Designing a nanobody against excinuclease ABC subunit C

The target is excinuclease ABC subunit C from Cytophagales, possibly a single domain of this DNA repair protein. The site spans strands, neighbouring helices and loops, offering exposed backbone, nonpolar side chains and acidic groups.

Target sequence: MDTFTVYILYSPTIDKFYIGYTSNIEQRLHFHNDSDKNKIWTKRGQPWEVFFTIQGLHKSQALKIEKYIKRMKSKKHIQELPNNPKSVEELKVKFR

Starting nanobody: EVQLVESGGGLVQPGGSLRLSCAASGRTSSINSMGWFRQAPGQEREFVALIYFRVGFTDYSDSAKGRFTISRDNAKNTVYLQMNSLKPEDTGVYFCAATRFTRGYKRYWGQGTQVTVSS

A model of the two together, with the target as the first chain:
Amino acid sequence: MDTFTVYILYSPTIDKFYIGYTSNIEQRLHFHNDSDKNKIWTKRGQPWEVFFTIQGLHKSQALKIEKYIKRMKSKKHIQELPNNPKSVEELKVKFR
Amino acid sequence: EVQLVESGGGLVQPGGSLRLSCAASGRTSSINSMGWFRQAPGQEREFVALIYFRVGFTDYSDSAKGRFTISRDNAKNTVYLQMNSLKPEDTGVYFCAATRFTRGYKRYWGQGTQVTVSS
């Protein structure tokens, strides 16, 4: 059973995207937005909103997709992901 | 652009329930999320609950979790906040919010609806 999710968060506070993967998106989002527990750089961007997810992945598949998206380094390319479902399916196939 | 109209606020006793509604109109096809924020007098507006349209995820503040439920009527572009076990601390103006990602992030706010929890 595939249980991993690649997630993309957006912070309007610092105008940045954060890309990660997890087996528990609710818990992970809660960590990023926790004012007391979060000690990493994403604390500066609170509150974070979920922008996009790719669900139903194997762990290795999620890791590879996460790395691929991080290399885009373009807000424009990341912002277009929800409007390009064929591109998302191609990534899932490419990194199967 | 996007217009948001809230309804359902009112006066309720502690332990009671209210259901807030927010209807979105205008350019609604690219709404990413809708939800609720609240503001008590002299305080900053605080997050309560959010529902994400494409990803199907809901998110709650710690104070709302377990007592409040956000839901969506897809056919009407309307979201609801079912508020149970209300406490005086829940008193405030509840604002509907929507976000869109078209040529960047943009947030829209309703005018707010008053919720008062008092004996």

Every structure and binding outcome here comes from computation, not experiment. Numbering is sequential along each chain rather than following an antibody scheme. Edits are always to the nanobody, and each design is compared with the parent, the best design so far.

Is N32D/Y105H bad news for binding?

Prediction: Yes, binding suffers badly, and the parent stays. In CDR1, Asn32 hydrogen-bonds to the backbone of target Val50, while CDR3's Tyr105 rests against target Tyr10 and Pro12. Aspartate cannot donate a hydrogen bond, and histidine offers a smaller ring. Either could matter, but the design has no reliable pose to inspect.

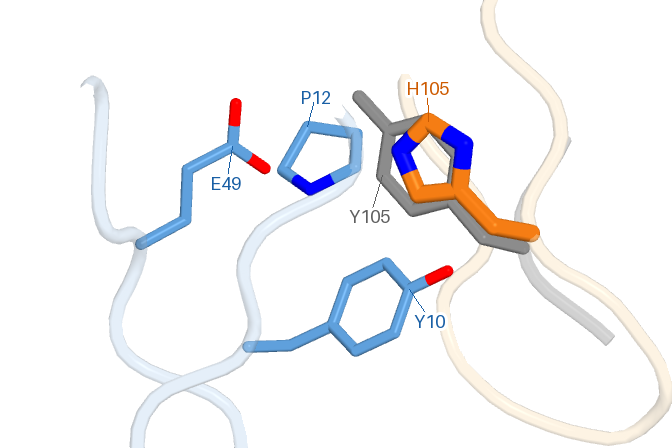
Y105H beside target Tyr10, Pro12 and Glu49, with the old side chain gray, the new one orange and the target's residues blue. Throughout, dashed lines are the polar contacts of just the one model drawn; the discussion ignores those that don't recur across predictions.

Can I order R54V/F101S without worrying about losing binding?

Prediction: No, binding likely drops sharply, so neither edit is kept. CDR2's Arg54 only grazes target Pro82, whereas CDR3's Phe101 lies against target Tyr10 and Phe51. Losing that aromatic contact is the likelier cause, though the edits come together and the new placement is uncertain.

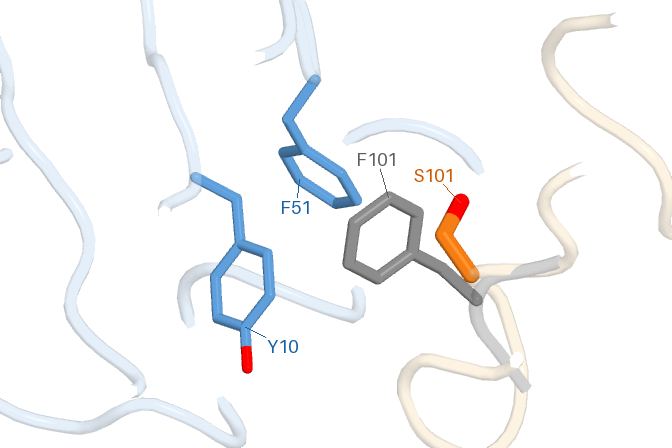
F101S laid onto the parent's pose, with target Tyr10 and Phe51.

Does F57I/T58S affect how the nanobody binds the target?

Prediction: It seems to: binding improves, and this becomes the parent. In CDR2, Phe57 touches target Ile25, Glu26, Leu29 and Val50; Ile57 keeps only Ile25 and Glu26. Ser58 brushes target Glu26, where threonine has no lasting contact. Smaller side chains may seat the loop better against the helix, but the contacts alone do not explain the gain.

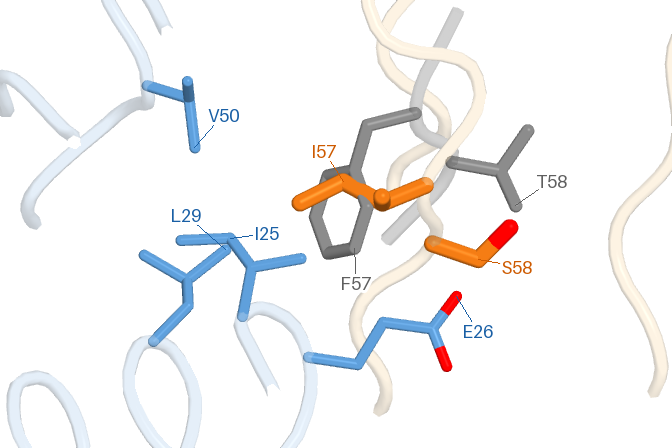
F57I/T58S with target Ile25, Glu26, Leu29 and Val50.

Is Y52F/F101V bad news for binding?

Prediction: Yes, binding falls steeply, and both edits are dropped. CDR2's Tyr52 nestles against target Leu29, Glu49 and Val50 and hydrogen-bonds to the Val50 backbone. Phenylalanine lacks its hydroxyl, and valine removes the ring at 101. With no dependable pose, either loss is a suspect.

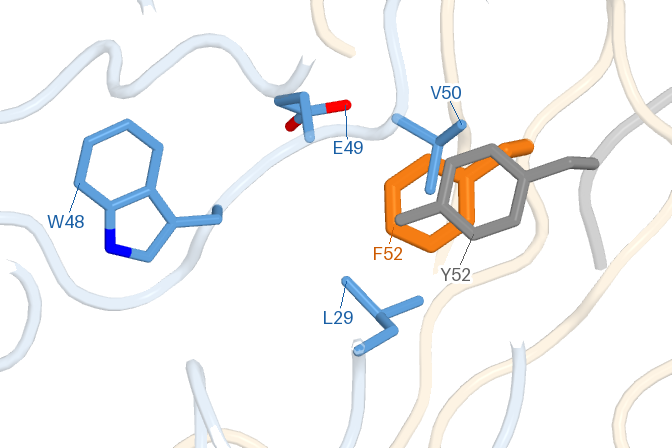
Y52F with target Leu29, Trp48, Glu49 and Val50.

Can I order V55I/F101Y without worrying about losing binding?

Prediction: Yes, binding should improve, and both edits carry forward. CDR2's longer Ile55 keeps target Thr53 and also reaches Val50. Tyr101 leaves target Tyr10 but stays on Phe51, touches Val50, and hydrogen-bonds to Glu49 and the Val50 backbone. Elsewhere, binder Asp59 and Asp62 gain hydrogen bonds while Asn32 and Thr99 lose theirs, so the benefit may reflect a wider resettling.

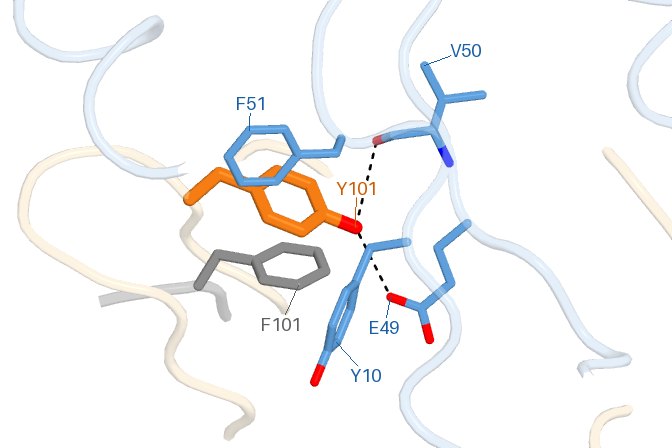
F101Y with target Tyr10, Glu49, Val50 and Phe51.

Does Y101R/Y105F affect binding?

Prediction: It seems to: binding weakens greatly, and the parent stands. The edits replace Tyr101, with its hydrogen bonds to the target strand, and strip the hydroxyl from Tyr105, which leans on target Tyr10. No convincing pose emerges to show which matters.

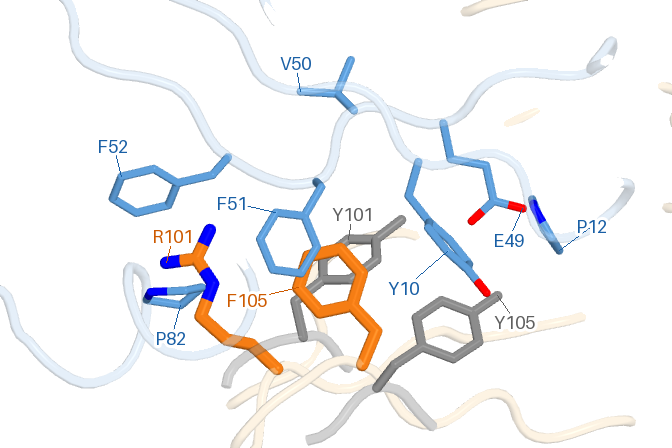
Y101R/Y105F laid onto the parent's pose, with target Tyr10, Glu49, Val50 and Phe51.

Is N32I/Y101R bad news for binding?

Prediction: Yes, binding suffers heavily, and neither edit is kept. Tyr101 again gives way to arginine. Asn32 has no persistent contact in this parent, but isoleucine would put a nonpolar group where a backbone hydrogen bond formed earlier. The pose is unresolved, so blame cannot be divided.

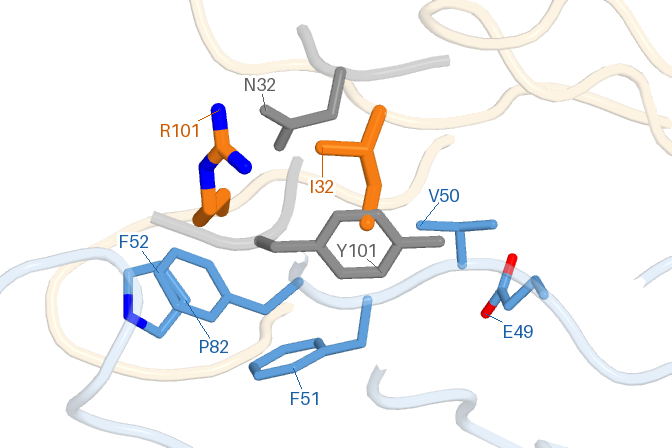
N32I/Y101R with target Glu49, Val50, Phe51 and Pro82.

Can I order S58T/Y105F without worrying about losing binding?

Prediction: No, binding likely drops a long way, so the parent stays. Thr58 grazes target Glu26 just as serine does. Phe105 keeps target Tyr10 and adds Pro12 and Glu49, while binder Arg103 loses its backbone hydrogen bond to target Asn83. A ring without a hydroxyl may suit Glu49 poorly, but these modest changes hardly explain so large a drop.

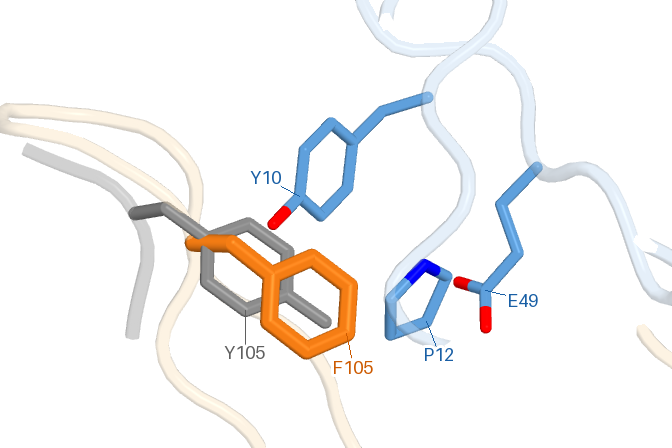
Y105F with target Tyr10, Pro12 and Glu49.

Does S58T/R103G affect binding?

Prediction: It seems to: binding weakens, and the design is set aside. Thr58 makes backbone hydrogen bonds to target Glu26 and His30, and CDR3's Gly103 keeps the backbone bond to target Asn83. Binder Asp62, however, loses its bond to target Ser35. Glycine may loosen the loop, although S58T, shared with the previous design, is also a suspect.

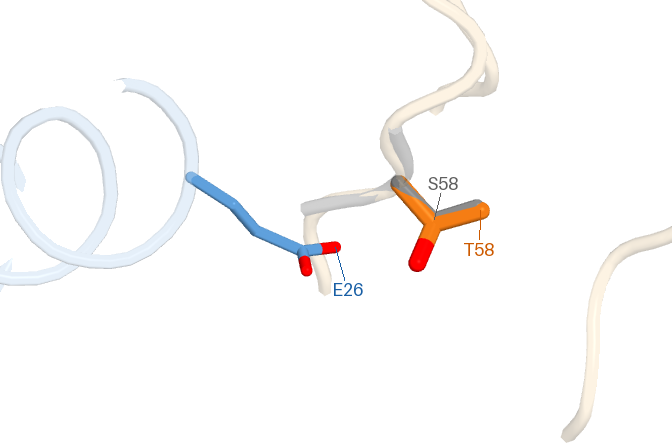
S58T with target Glu26.

Is T99S/Y101R bad news for binding?

Prediction: No, good news: binding rises, making this the parent. CDR3's Ser99, like threonine, only skims target Glu49. Arg101 gives up tyrosine's bonds to target Glu49 and Val50, instead hydrogen-bonding to the Phe51 backbone and lying along Phe51 and Pro82. Binder Asn32 regains its bond to target Val50, framework Phe37 meets target Pro47, and the backbone bond to target Asn83 passes from Arg103 to Thr102.

Y101R also appears in two designs predicted to be much weaker, so its partner edit matters. Serine may make room for arginine, or the earlier partners may have done the harm.

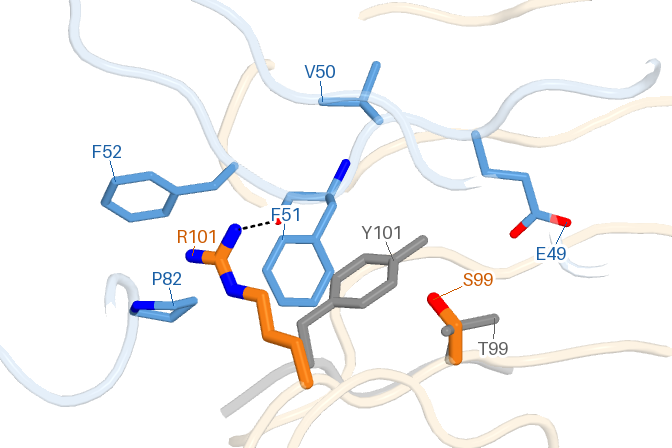
T99S/Y101R with target Glu49, Val50, Phe51 and Pro82.

Can I order Y52Q/S99D without worrying about losing binding?

Prediction: No, binding likely plunges, and the parent is retained. Gln52 hydrogen-bonds to the backbone of target Trp48 and Val50, but loses the ring's packing with Leu29 and Val50. Asp99 puts a negative charge against target Glu49. Repulsion and lost packing plausibly outweigh the added hydrogen bonding.

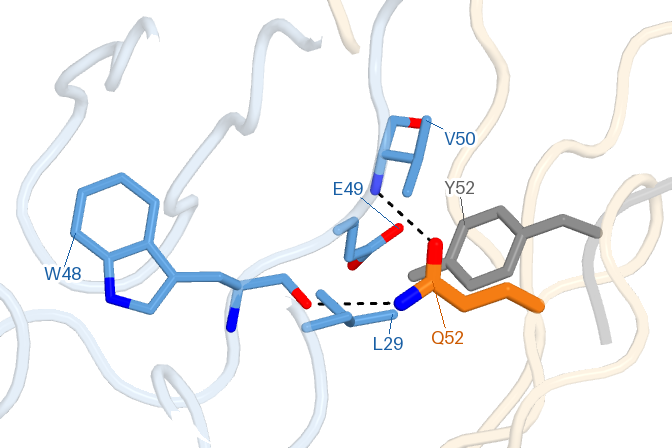
Y52Q with target Leu29, Trp48, Glu49 and Val50.

Does Y52W/Y105L affect binding?

Prediction: It seems to: binding weakens sharply, so both edits are discarded. Trp52 keeps tyrosine's packing partners but hydrogen-bonds to target Glu49 instead of the Val50 backbone. Leu105 trades target Pro12 for Phe51 and lacks the bond Tyr105 now makes to Glu49. Binder Asp59 also loses its hold on target Leu29 and Asn33, suggesting a shifted CDR2.

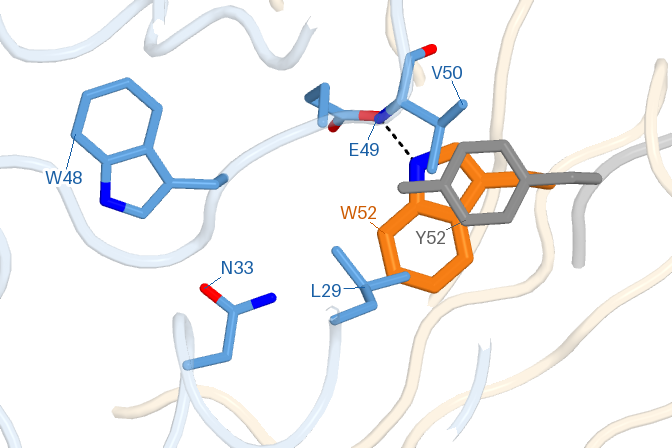
Y52W with target Leu29, Asn33, Glu49 and Val50.

Is T102G/R103N bad news for binding?

Prediction: Yes, binding suffers, and the parent stays. Gly102 preserves the backbone bond to target Asn83, and Asn103 brushes target Glu80 and Asn83, where arginine has no stable contact. Binder Asp62 ends up near the like-charged target Asp36. That repulsion, a looser CDR3 or the lost positive charge could each contribute.

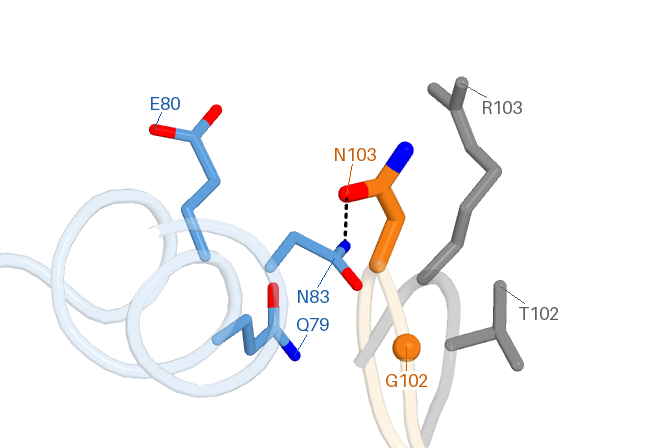
T102G/R103N with target Gln79, Glu80 and Asn83.

Can I order D59G/R107K without worrying about losing binding?

Prediction: No, binding likely drops steeply, and neither edit survives. CDR2's Asp59 sits against target Leu29 and His30 and hydrogen-bonds to His30 and Asn33; glycine has no side chain to do this. CDR3's Arg107 forms a salt bridge with target Glu49, which the shorter lysine may not reproduce. Without a trustworthy pose, both explanations stay open.

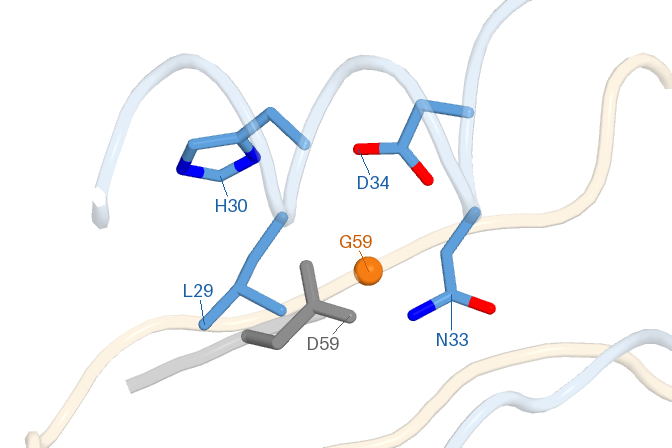
D59G with target Leu29, His30, Asn33 and Asp34.

Does D59V/R101V affect binding?

Prediction: It seems to: binding weakens greatly, leaving the parent in place. Val59 still touches target Leu29 and His30 but cannot replace aspartate's hydrogen bonds. Val101 meets target Glu49 and Phe51, losing Pro82 and the Phe51 backbone bond. Binder Tyr52 also switches its bond from target Val50 to Trp48. Packing alone appears insufficient at one or both edited positions.

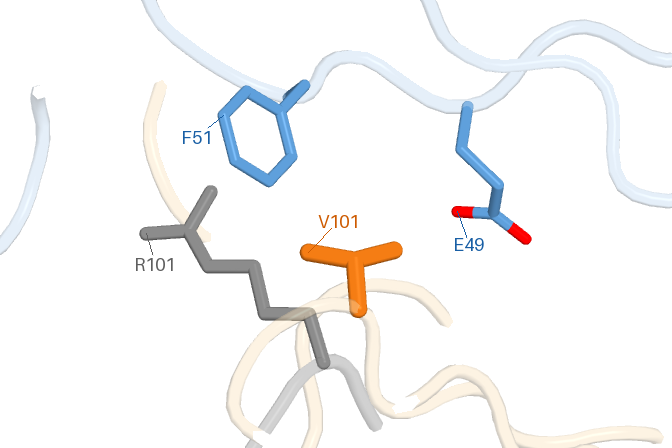
R101V with target Glu49 and Phe51, the parent laid onto the new pose.

Is Y52W/R103P bad news for binding?

Prediction: Yes, binding suffers severely, and the design is dropped. Tryptophan again replaces Tyr52 and puts its bond to target Val50 at risk. Arg103 has no regular contact, but proline could distort the backbone beside Thr102, which bonds to target Asn83. The pose is too uncertain to confirm either idea.

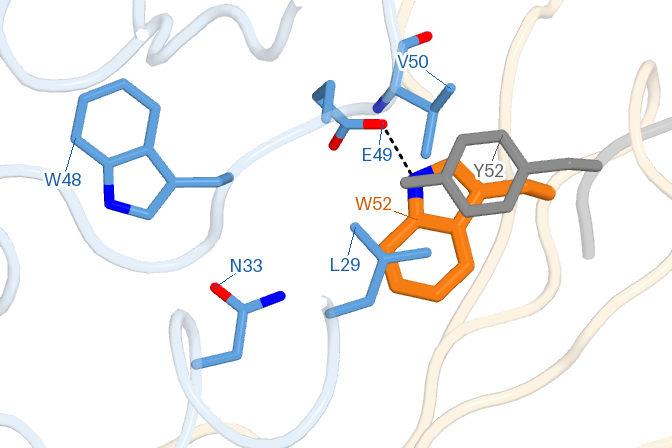
Y52W with target Leu29, Trp48, Glu49 and Val50.

Can I order I57Y/R107K without worrying about losing binding?

Prediction: No, binding likely falls far, and the parent holds. Tyrosine brings bulk back to where Ile57 fits against target Ile25 and Glu26, and lysine again alters the salt-bridge partner of target Glu49. No credible pose results, and neither edit is tested alone.

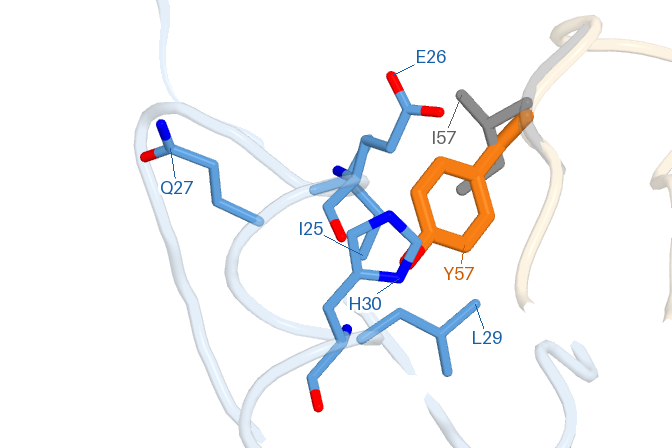
I57Y laid onto the parent's pose, with target Ile25, Glu26, Leu29 and His30.

The best design overall carries V55I/F57I/T58S/T99S/F101R. It is predicted to bind far better than the start, with a confidently modelled interface.

Final nanobody: EVQLVESGGGLVQPGGSLRLSCAASGRTSSINSMGWFRQAPGQEREFVALIYFRIGISDYSDSAKGRFTISRDNAKNTVYLQMNSLKPEDTGVYFCAASRRTRGYKRYWGQGTQVTVSS

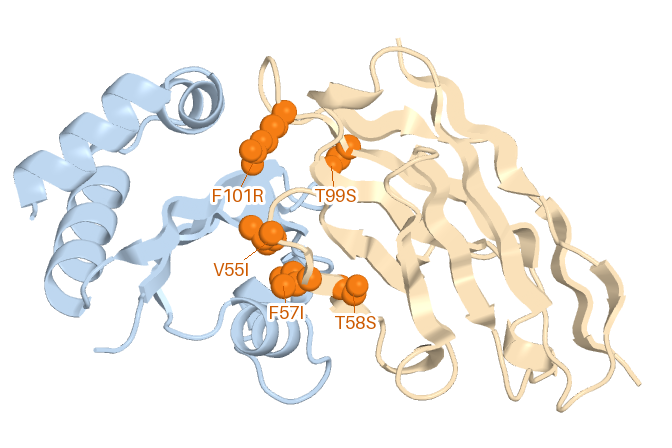
The final complex, with the target pale blue, the nanobody pale orange and side chains that differ from the start as orange spheres.

Because the edits come in pairs, what this target wants is inferred rather than isolated. Along the target strand from Glu49 to Phe51, the predictions favor hydrogen bonds combined with packing. Binder Asn32 and Tyr52 bond to the backbone of target Val50, and Tyr105 and Arg107 engage target Glu49. Position 101 appears to need a large side chain that covers target Phe51 and can hydrogen-bond: tyrosine, or arginine alongside Ser99.

Around that core, the predictions favor isoleucine at binder positions 55 and 57, a small serine at 58, and Asp59 bonding to target His30 and Asn33. Framework Phe37 and Phe47 cover target Pro47, and the CDR3 backbone reaches target Asn83.

The predictions disfavor designs that put an acid beside target Glu49, shrink binder position 101, place glycine or proline at the CDR3 tip, or replace Asn32, Tyr52, Asp59, Tyr105 or Arg107, even with a close chemical relative.